The starting design is an antibody Fv that sits against a helix-turn-helix protein from Bacillota, with both of its chains gathered around the end of one helix and the loop that follows. The structures and binding effects described here are all predictions, and none has been measured.

Target: MVLFAQRLKEIRVSQKITQKAVAEFLNIKETSYQHYEYGKREPNYETLFKLCHYFNVSADYLLGLSDDPIIHRKEDTHEQ

Starting design: VH: EVQLVQSGAEVKKPGASVKVSCKASGFSLTSLGVHWVRQRPGQGLEWIGWILLHNGRIMFDPKFQGKARITVDASISTAYLELSRLRSDDTAVYYCSRLLLAYWGQGTLVTVSS VL: AVVMTQTPLSLPVTLGQPASISCKSSQSLVDSDGDTLLNWFQQRPGQSPKRLIYLGSNRSSGVPDRFSGSGSGTDFTLKISRVEAEDLGVYYCWQDTFSSSTFGQGTKLEIK

Folding the sequences together gives this model.
């Protein structure tokens, strides 16, 4: 099950960040941001990318594919 | 999969300090923050403090301000709680926890006795 | 400082019957975004606490649907629609606002 709205709200509140602050970062209206958390709106790829960087969490975490919030960067990839 | 593994039990004399560790496997300590919670024998849960390294925020319950120190070593995914000037009523199980307390360590018993 | 008051402190139950636990805060737990900053936990004997409900009414993953959280402002309730043996233990409410964080005293759920 896709958990984006639930995970987005949980991570934002856990980091003690207001909806207004996230909306300002995304350059959208606060009401448009609220629709993401209410499950009324889904992010496009660019918005998901920005949210992962803003909260420092993986897309897999936000979507509910993993409980691991770590962003797996290319320079962190094993090279054996 | 996701685990918080804490250091082992400690026995201390009054006036000493203790440092409890909490190692996160499977996720970053910087993004979800770390809470510390204690439970004295036969009593309820007491919130101690919280740190979020990602944005540099830290907060303590007033009765632990100046007594507790919370730090994070992100390179080894480990958070620490340090308590100074221990008293017998600091005897408790100390828990680390993350993400609005969704994930909990197994607890660390700290015994302070003369 | 936000004071969290749970009632009752001990709740004798009959298996198969409903149970209800109250939590009251000395200040509103609704933030400027309309979030309800009240969470519920279960602690079975000898175990770490387990989160049941977060942000007012959201059930954590793996929590049975017989558990529900409700309330707003300063008055909150955890309900168990049908108590089972594995539900016995101590229940805590927890507030985590941007300025403070406090547990209630706990409610021990035990057999009549």
């Amino acid at each position: 099950m896709v958990l984006f709205a639930q995970r987005l709200k949980e991570i934002r509140v856990s980091q003690k960040i207001t909806q207004k602050a996230v909306a300002e970062f995304l350059n959208i209206k606060e009401t448009s941001y609220q629709h993401y958390e209410y499950g009324k709106r889904e992010p496009n790829y660019e918005t998901l990318f920005k949210l992962c960087h803003y909260f420092n969490v993986s897309a897999d975490y936000l979507l509910g594919l993993s409980d691991d919030p770590i962003i797996h960067r290319k320079e962190d990839t094993h090279e054996q | 999969e996701v685990q918080l593994v804490q250091s082992g039990a400690e026995v201390k004399k009054p006036g000493a300090s203790v440092k409890v560790s909490c190692k996160a496997s499977g996720f970053s300590l910087t993004s979800l923050g770390v809470h510390w919670v204690r439970q004295r024998p036969g009593q309820g849960l007491e919130w101690i403090g919280w740190i979020l390294l990602h944005n540099g925020r830290i907060m303590f319950d007033p009765k632990f301000q100046g007594k507790a120190r919370i730090t994070v070593d992100a390179s080894i995914s480990t958070a620490y709680l340090e308590l100074s000037r221990l008293r017998s009523d600091d005897t408790a199980v100390y828990y680390c926890s993350r993400l609005l307390l969704a994930y909990w360590g197994q607890g660390t018993l700290v015994t302070v006795s003369s | 400082a936000v004071v969290m008051t749970q009632t009752p402190l001990s709740l004798p139950v009959t298996l198969g019957q409903p149970a209800s636990i109250s939590c009251k805060s000395s200040q509103s737990l609704v933030d400027s975004d309309g979030d309800t900053l009240l969470n519920w936990f279960q602690q079975r004997p000898g175990q770490s606490p387990k989160r049941l409900i977060y942000l007012g009414s959201n059930r954590s993953s793996g929590v049975p649907d017989r558990f529900s959280g409700s309330g707003s402002g300063t008055d909150f309730t955890l309900k168990i629609s049908r108590v089972e043996a594995e539900d016995l233990g101590v229940y805590y409410c927890w507030q985590d606002t941007f300025s403070s964080s406090t547990f209630g005293q706990g409610t021990k759920l035990e057999i009549k």

Residues are numbered sequentially along each chain, not by an antibody scheme, and the binder's are marked heavy or light. The heavy chain surrounds target Q15 and reaches across to target N56, P69 and I70, while heavy L99 and L100 lie along the helix from target E10 to S14. The light chain supplies the salt bridges: light D33 to target R12, light D35 to target K9 and R12, light R51 to target E10, and light D96 to target K16. Each variant is built on the running best and compared with it.

The first variant, light D35E/L55F/F98L, ranks far lower than the starting design. The longer acid at light 35 keeps the salt bridge to target K9 but loses the one to R12. Light F55 covers target K9 and V13 much as leucine did, while light L98 still meets target K16 but no longer I17. The lost bridge is a plausible cause, though the three mutations cannot be separated here.

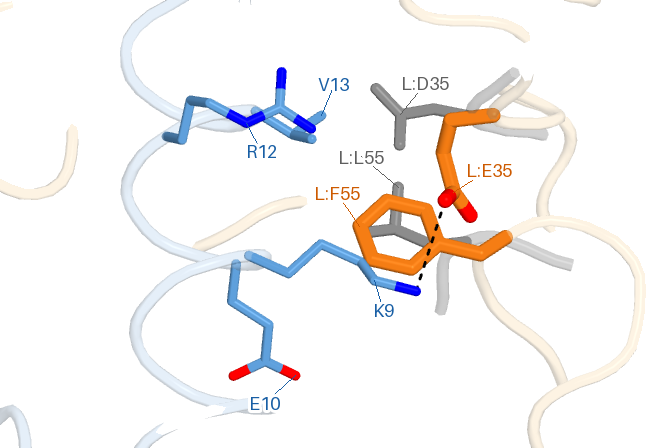
Light L55F and D35E are shown with old side chains in gray, new ones in orange, and target K9, E10, R12 and V13 in blue. These views use one predicted model apiece and draw its polar contacts as dashes; some don't hold up in repeat predictions, and the text doesn't count them.

With heavy N55R and light T97S, predicted affinity increases. The asparagine in CDR-H2 only grazed target Q15. Arginine is long enough to hydrogen-bond to it and to the backbone of target Y54, while lying against target I17 and Y54. Light 97 holds target K16 through its own backbone, which serine does just as threonine did. The arginine therefore looks like the main contributor, although it is not tested alone. Both mutations are carried forward.

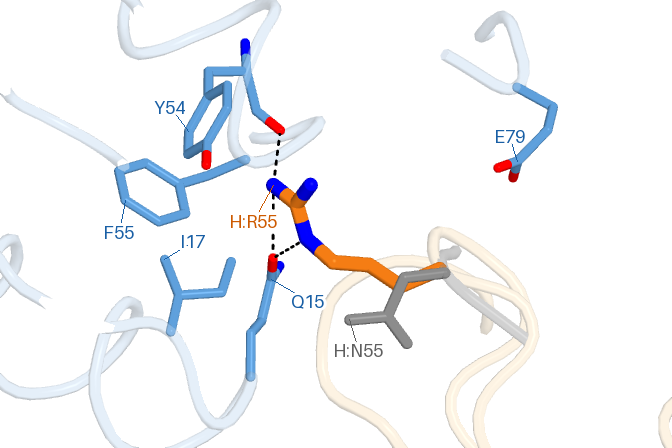
Heavy N55R is shown with target Q15, I17, Y54 and F55.

Light D35R is less likely to bind, by the model. Reversing this CDR-L1 charge trades a salt bridge with target R12 for a contact with target Y38, and neighboring light D33 loses its own bridge to R12. Light D31 picks up target K9 and R12, but apparently does not make up the difference. This basic patch seems to prefer an acid at light 35, even with target E37 nearby.

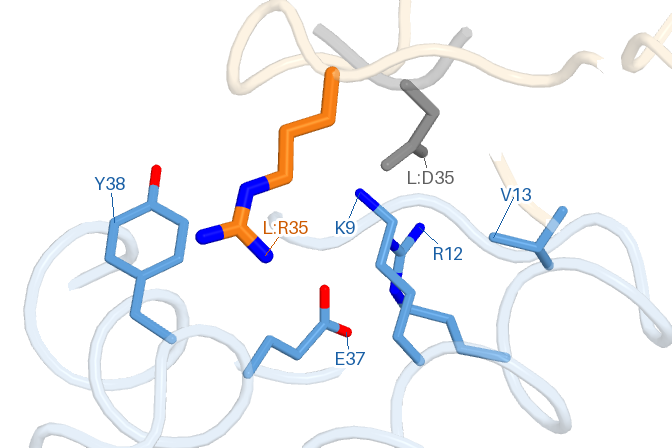
Light D35R is shown with target K9, R12, E37 and Y38.

Heavy S28A/R55L/L100I ranks lower than the running best. Leucine at heavy 55 stays against target I17 but cannot make arginine's hydrogen bonds to target Q15 and Y54. Heavy A28 settles against target I70, and heavy I100 adds a contact with target V13. Those nonpolar gains probably fail to pay for the missing polar ones.

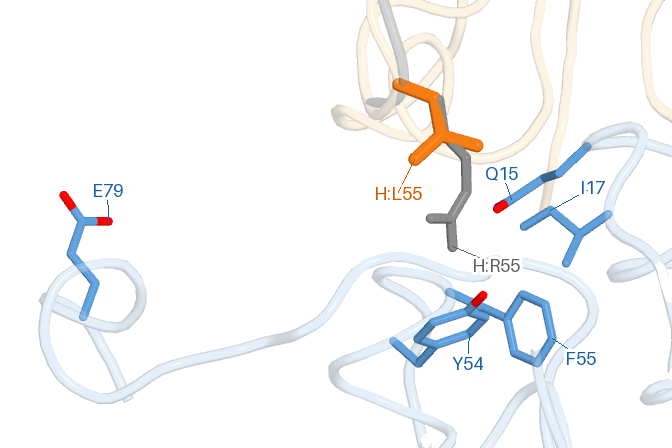
Heavy R55L is shown with target Q15, I17, Y54 and F55.

Predicted affinity decreases with light D33E/D35S/L55V. Both aspartates had formed salt bridges with target R12, and neither replacement does. Light E33 keeps its hold on target T18 and Q19, light S35 merely brushes R12, and light V55 retains the contacts with target K9 and V13. Glutamate has now missed R12 from both positions, which suggests that side-chain length matters as well as charge.

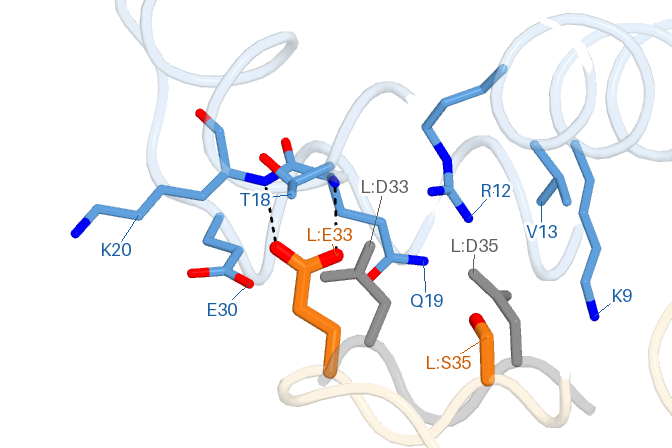
Light D33E and D35S are shown with target K9, R12, T18, Q19 and E30.

Combining heavy L99F/L100F with light D33Y makes the design much less likely to bind, by the model. In CDR-H3, heavy F99 leaves target E10 and I11 for S14 and Y61, while heavy F100 spreads over target E10, V13 and S14. The tyrosine gives up the salt bridge to target R12 and the hydrogen bond to the Q19 backbone. Light R51 and L55 also lose their contacts with the helix, so the added bulk may disturb how it fits between the two chains.

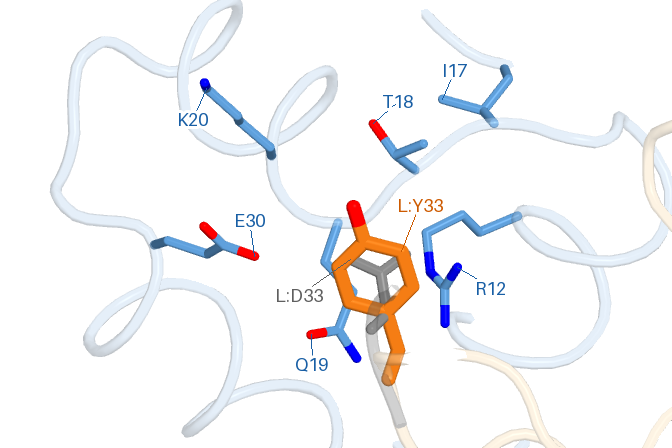
Light D33Y is shown with target R12, T18, Q19 and E30.

Heavy S31G ranks higher and becomes the running best. Glycine keeps the backbone hydrogen bond from CDR-H1 to target Q15, but drops serine's contacts with target N56. Elsewhere, light D35 gains a contact with target V13 and heavy H54 loses one with target F55. These changes do not readily explain the gain. Glycine may simply let the loop adopt a more comfortable shape.

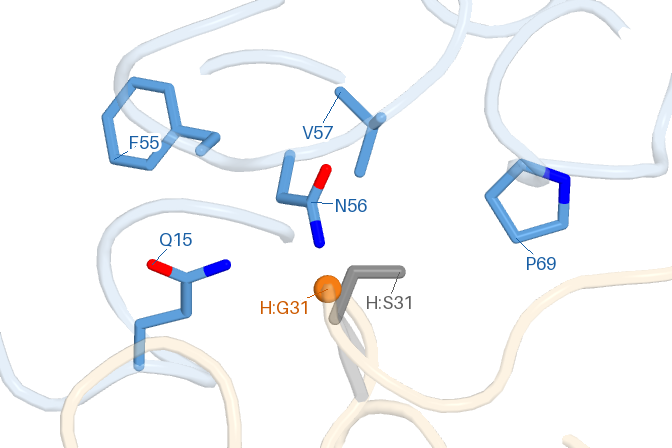
Heavy S31G is shown with target Q15, F55, N56 and V57.

Heavy F27W together with light Y54I lowers predicted affinity. Tryptophan only skims target I70, as phenylalanine does in the running best, and isoleucine still touches target E10. The losses appear elsewhere, as heavy L99 parts from target I11 and light D35 from target V13. A small shift along the helix is possible, but neither mutation can be singled out.

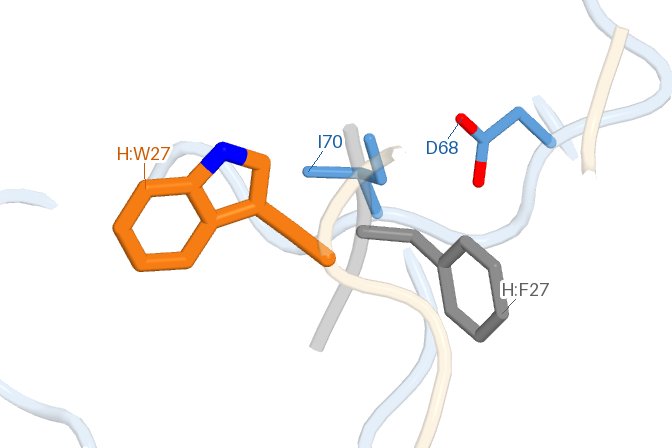
Heavy F27W is shown with target D68 and I70.

On its own, heavy L52A ranks lower. The CDR-H2 leucine rested against target Q15, and alanine makes no lasting contact with the target. Glutamine has a polar tip, but its methylene groups offer a surface for nonpolar neighbors, and covering it appears to be worthwhile.

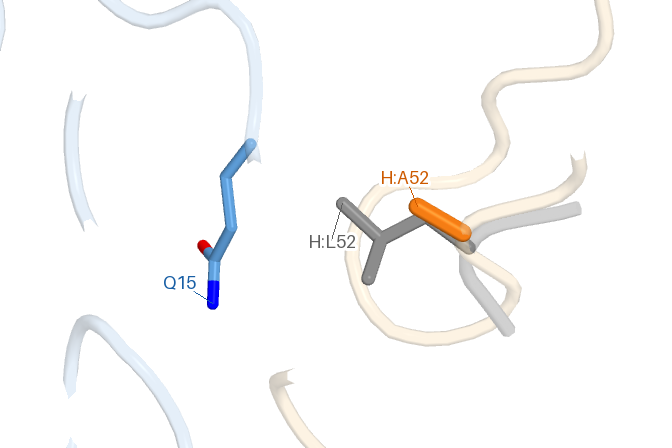
Heavy L52A is shown with target Q15.

For heavy L99E with light S97Y, predicted affinity decreases sharply. The model cannot place this variant reliably, so there are no new contacts to read. Previously, heavy L99 lay against target E10 and I11, and the light S97 backbone bonded to target K16. An acid beside E10 could be repelled, and a tyrosine could crowd K16, but both ideas are conjecture.

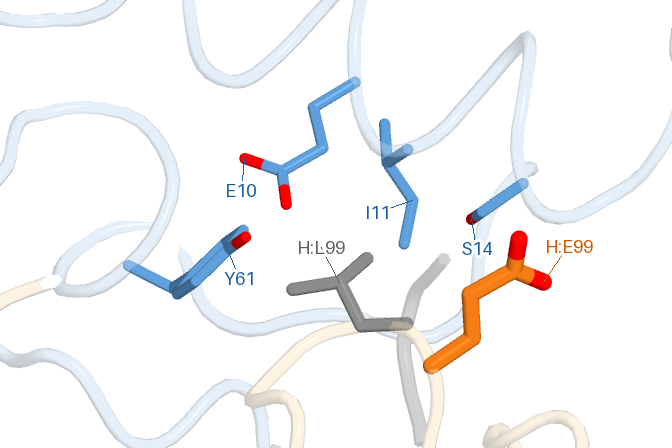
Heavy L99E is shown with target E10, I11, S14 and Y61.

Light S32K/S60D/D96W is more likely to bind, by the model, and all three mutations join the running best. In CDR-L3, tryptophan gives up aspartate's salt bridge to target K16. In exchange it lies against target V13 and K16, hydrogen-bonds to the V13 backbone, and bonds to K16 through its own backbone. Across the interface, heavy G31 gains a backbone-to-backbone hydrogen bond with target N56. Light K32 and D60 have no stable contacts, so the tryptophan is the likeliest cause, although the new charges could act at a distance.

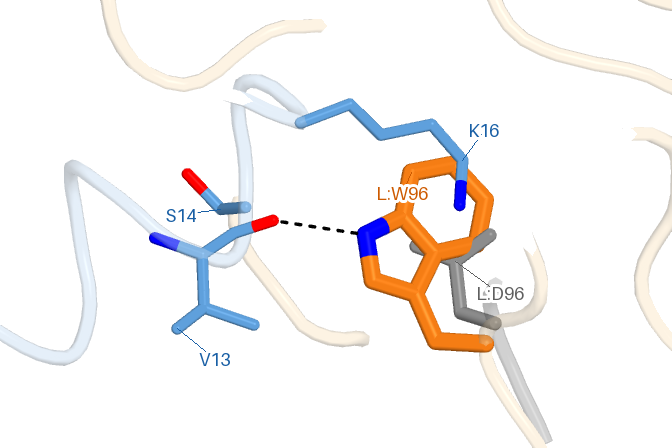
Light D96W is shown with target V13, S14 and K16.

Light F98L, now tried alone, ranks about the same and is not kept. At this stage either side chain makes only glancing contact with target K16, so there seems to be little to lose. That hints that the first variant suffered from its other mutations, although light F98 was more engaged in that earlier setting.

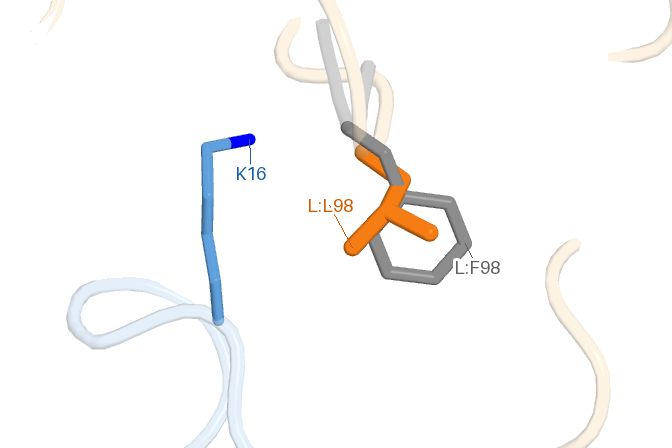
Light F98L is shown with target K16.

With heavy G31T/R55K/Y103L, predicted affinity decreases. Threonine touches target V57 but loses glycine's backbone bonds to target Q15 and N56. Lysine keeps the bond to the target Y54 backbone without arginine's other contacts, and heavy L103 loses the tyrosine's faint touch on target Y61 and D67. The blame cannot be divided, but a positive charge alone does not reproduce what arginine does at heavy 55.

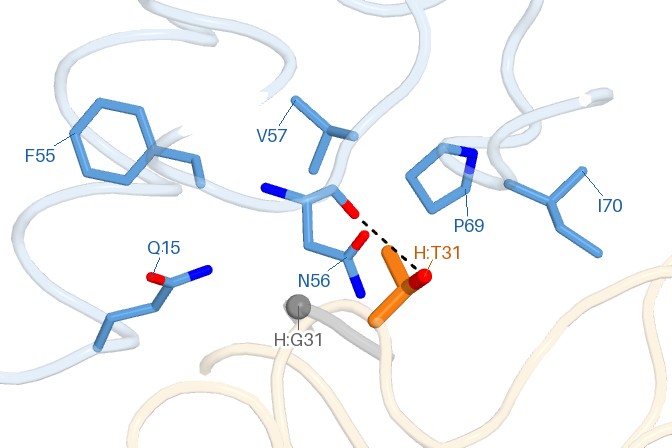
Heavy G31T is shown with target Q15, F55, N56 and V57.

Heavy S28P leaves predicted affinity essentially unchanged, and the running best stays as it is. Serine and proline both sit at the fringe of the interface, just reaching target I70, which may be why the swap is tolerated.

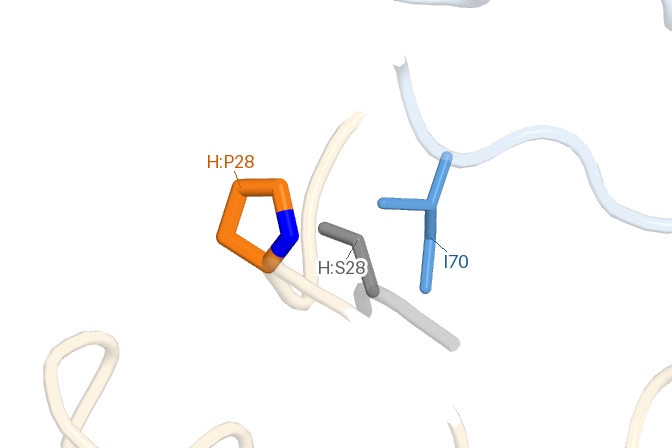
Heavy S28P is shown with target I70.

Heavy G31T/L32G/R55N ranks far lower. This time threonine hydrogen-bonds to the backbone of target F55 and N56, but the bond to target Q15 is again missing. Glycine at heavy 32 removes leucine's contact with target P69, and asparagine at heavy 55 loses everything the arginine held. Heavy R57 also lets go of the Q15 backbone. The size of the drop probably reflects several of these losses together.

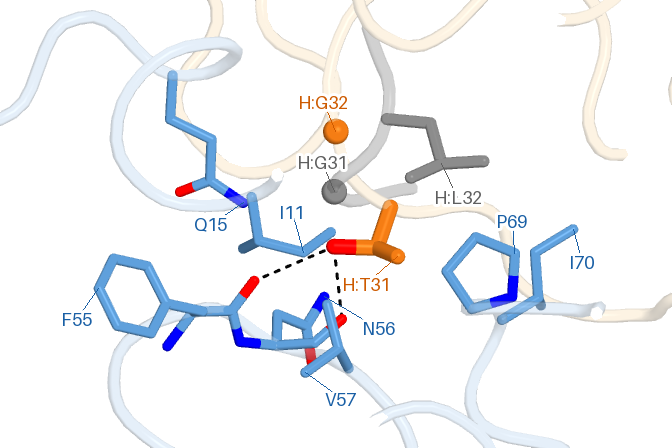
Heavy G31T and L32G are shown with target Q15, F55, N56, V57 and P69.

The best design overall carries heavy S31G/N55R and light S32K/S60D/D96W/T97S. It ranks far higher than the starting design, and its interface is predicted with confidence.

Final design: VH: EVQLVQSGAEVKKPGASVKVSCKASGFSLTGLGVHWVRQRPGQGLEWIGWILLHRGRIMFDPKFQGKARITVDASISTAYLELSRLRSDDTAVYYCSRLLLAYWGQGTLVTVSS VL: AVVMTQTPLSLPVTLGQPASISCKSSQSLVDKDGDTLLNWFQQRPGQSPKRLIYLGSNRDSGVPDRFSGSGSGTDFTLKISRVEAEDLGVYYCWQWSFSSSTFGQGTKLEIK

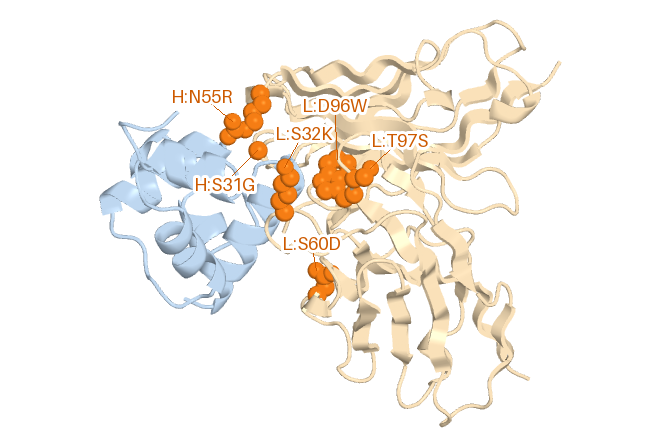
The final complex is shown with the target in pale blue, the binder in pale orange, and side chains that differ from the start as orange spheres.

For this target, the predictions favor a heavy chain that encloses target Q15. That means glycine at heavy 31 to present its backbone, leucine at heavy 52 for nonpolar cover alongside heavy W50, and arginine at heavy 55 to link Q15 with target I17 and Y54. Along the helix, they favor keeping leucines at heavy 99 and 100 and short acids at light 33 and 35, facing target R12 and K9. At light 96, a tryptophan spanning target V13 and K16 appears preferable to a salt bridge. Heavy 28 and light 98 lie at the edge and tolerate the single mutations tried.

The clearest things to avoid are a positive charge at light 35 and a truncated side chain at heavy 52. The combined variants also argue, less directly, against lengthening or removing the light 33 and 35 acids, putting aromatic bulk at heavy 99 and 100 or an acid at heavy 99, and replacing heavy G31 or R55.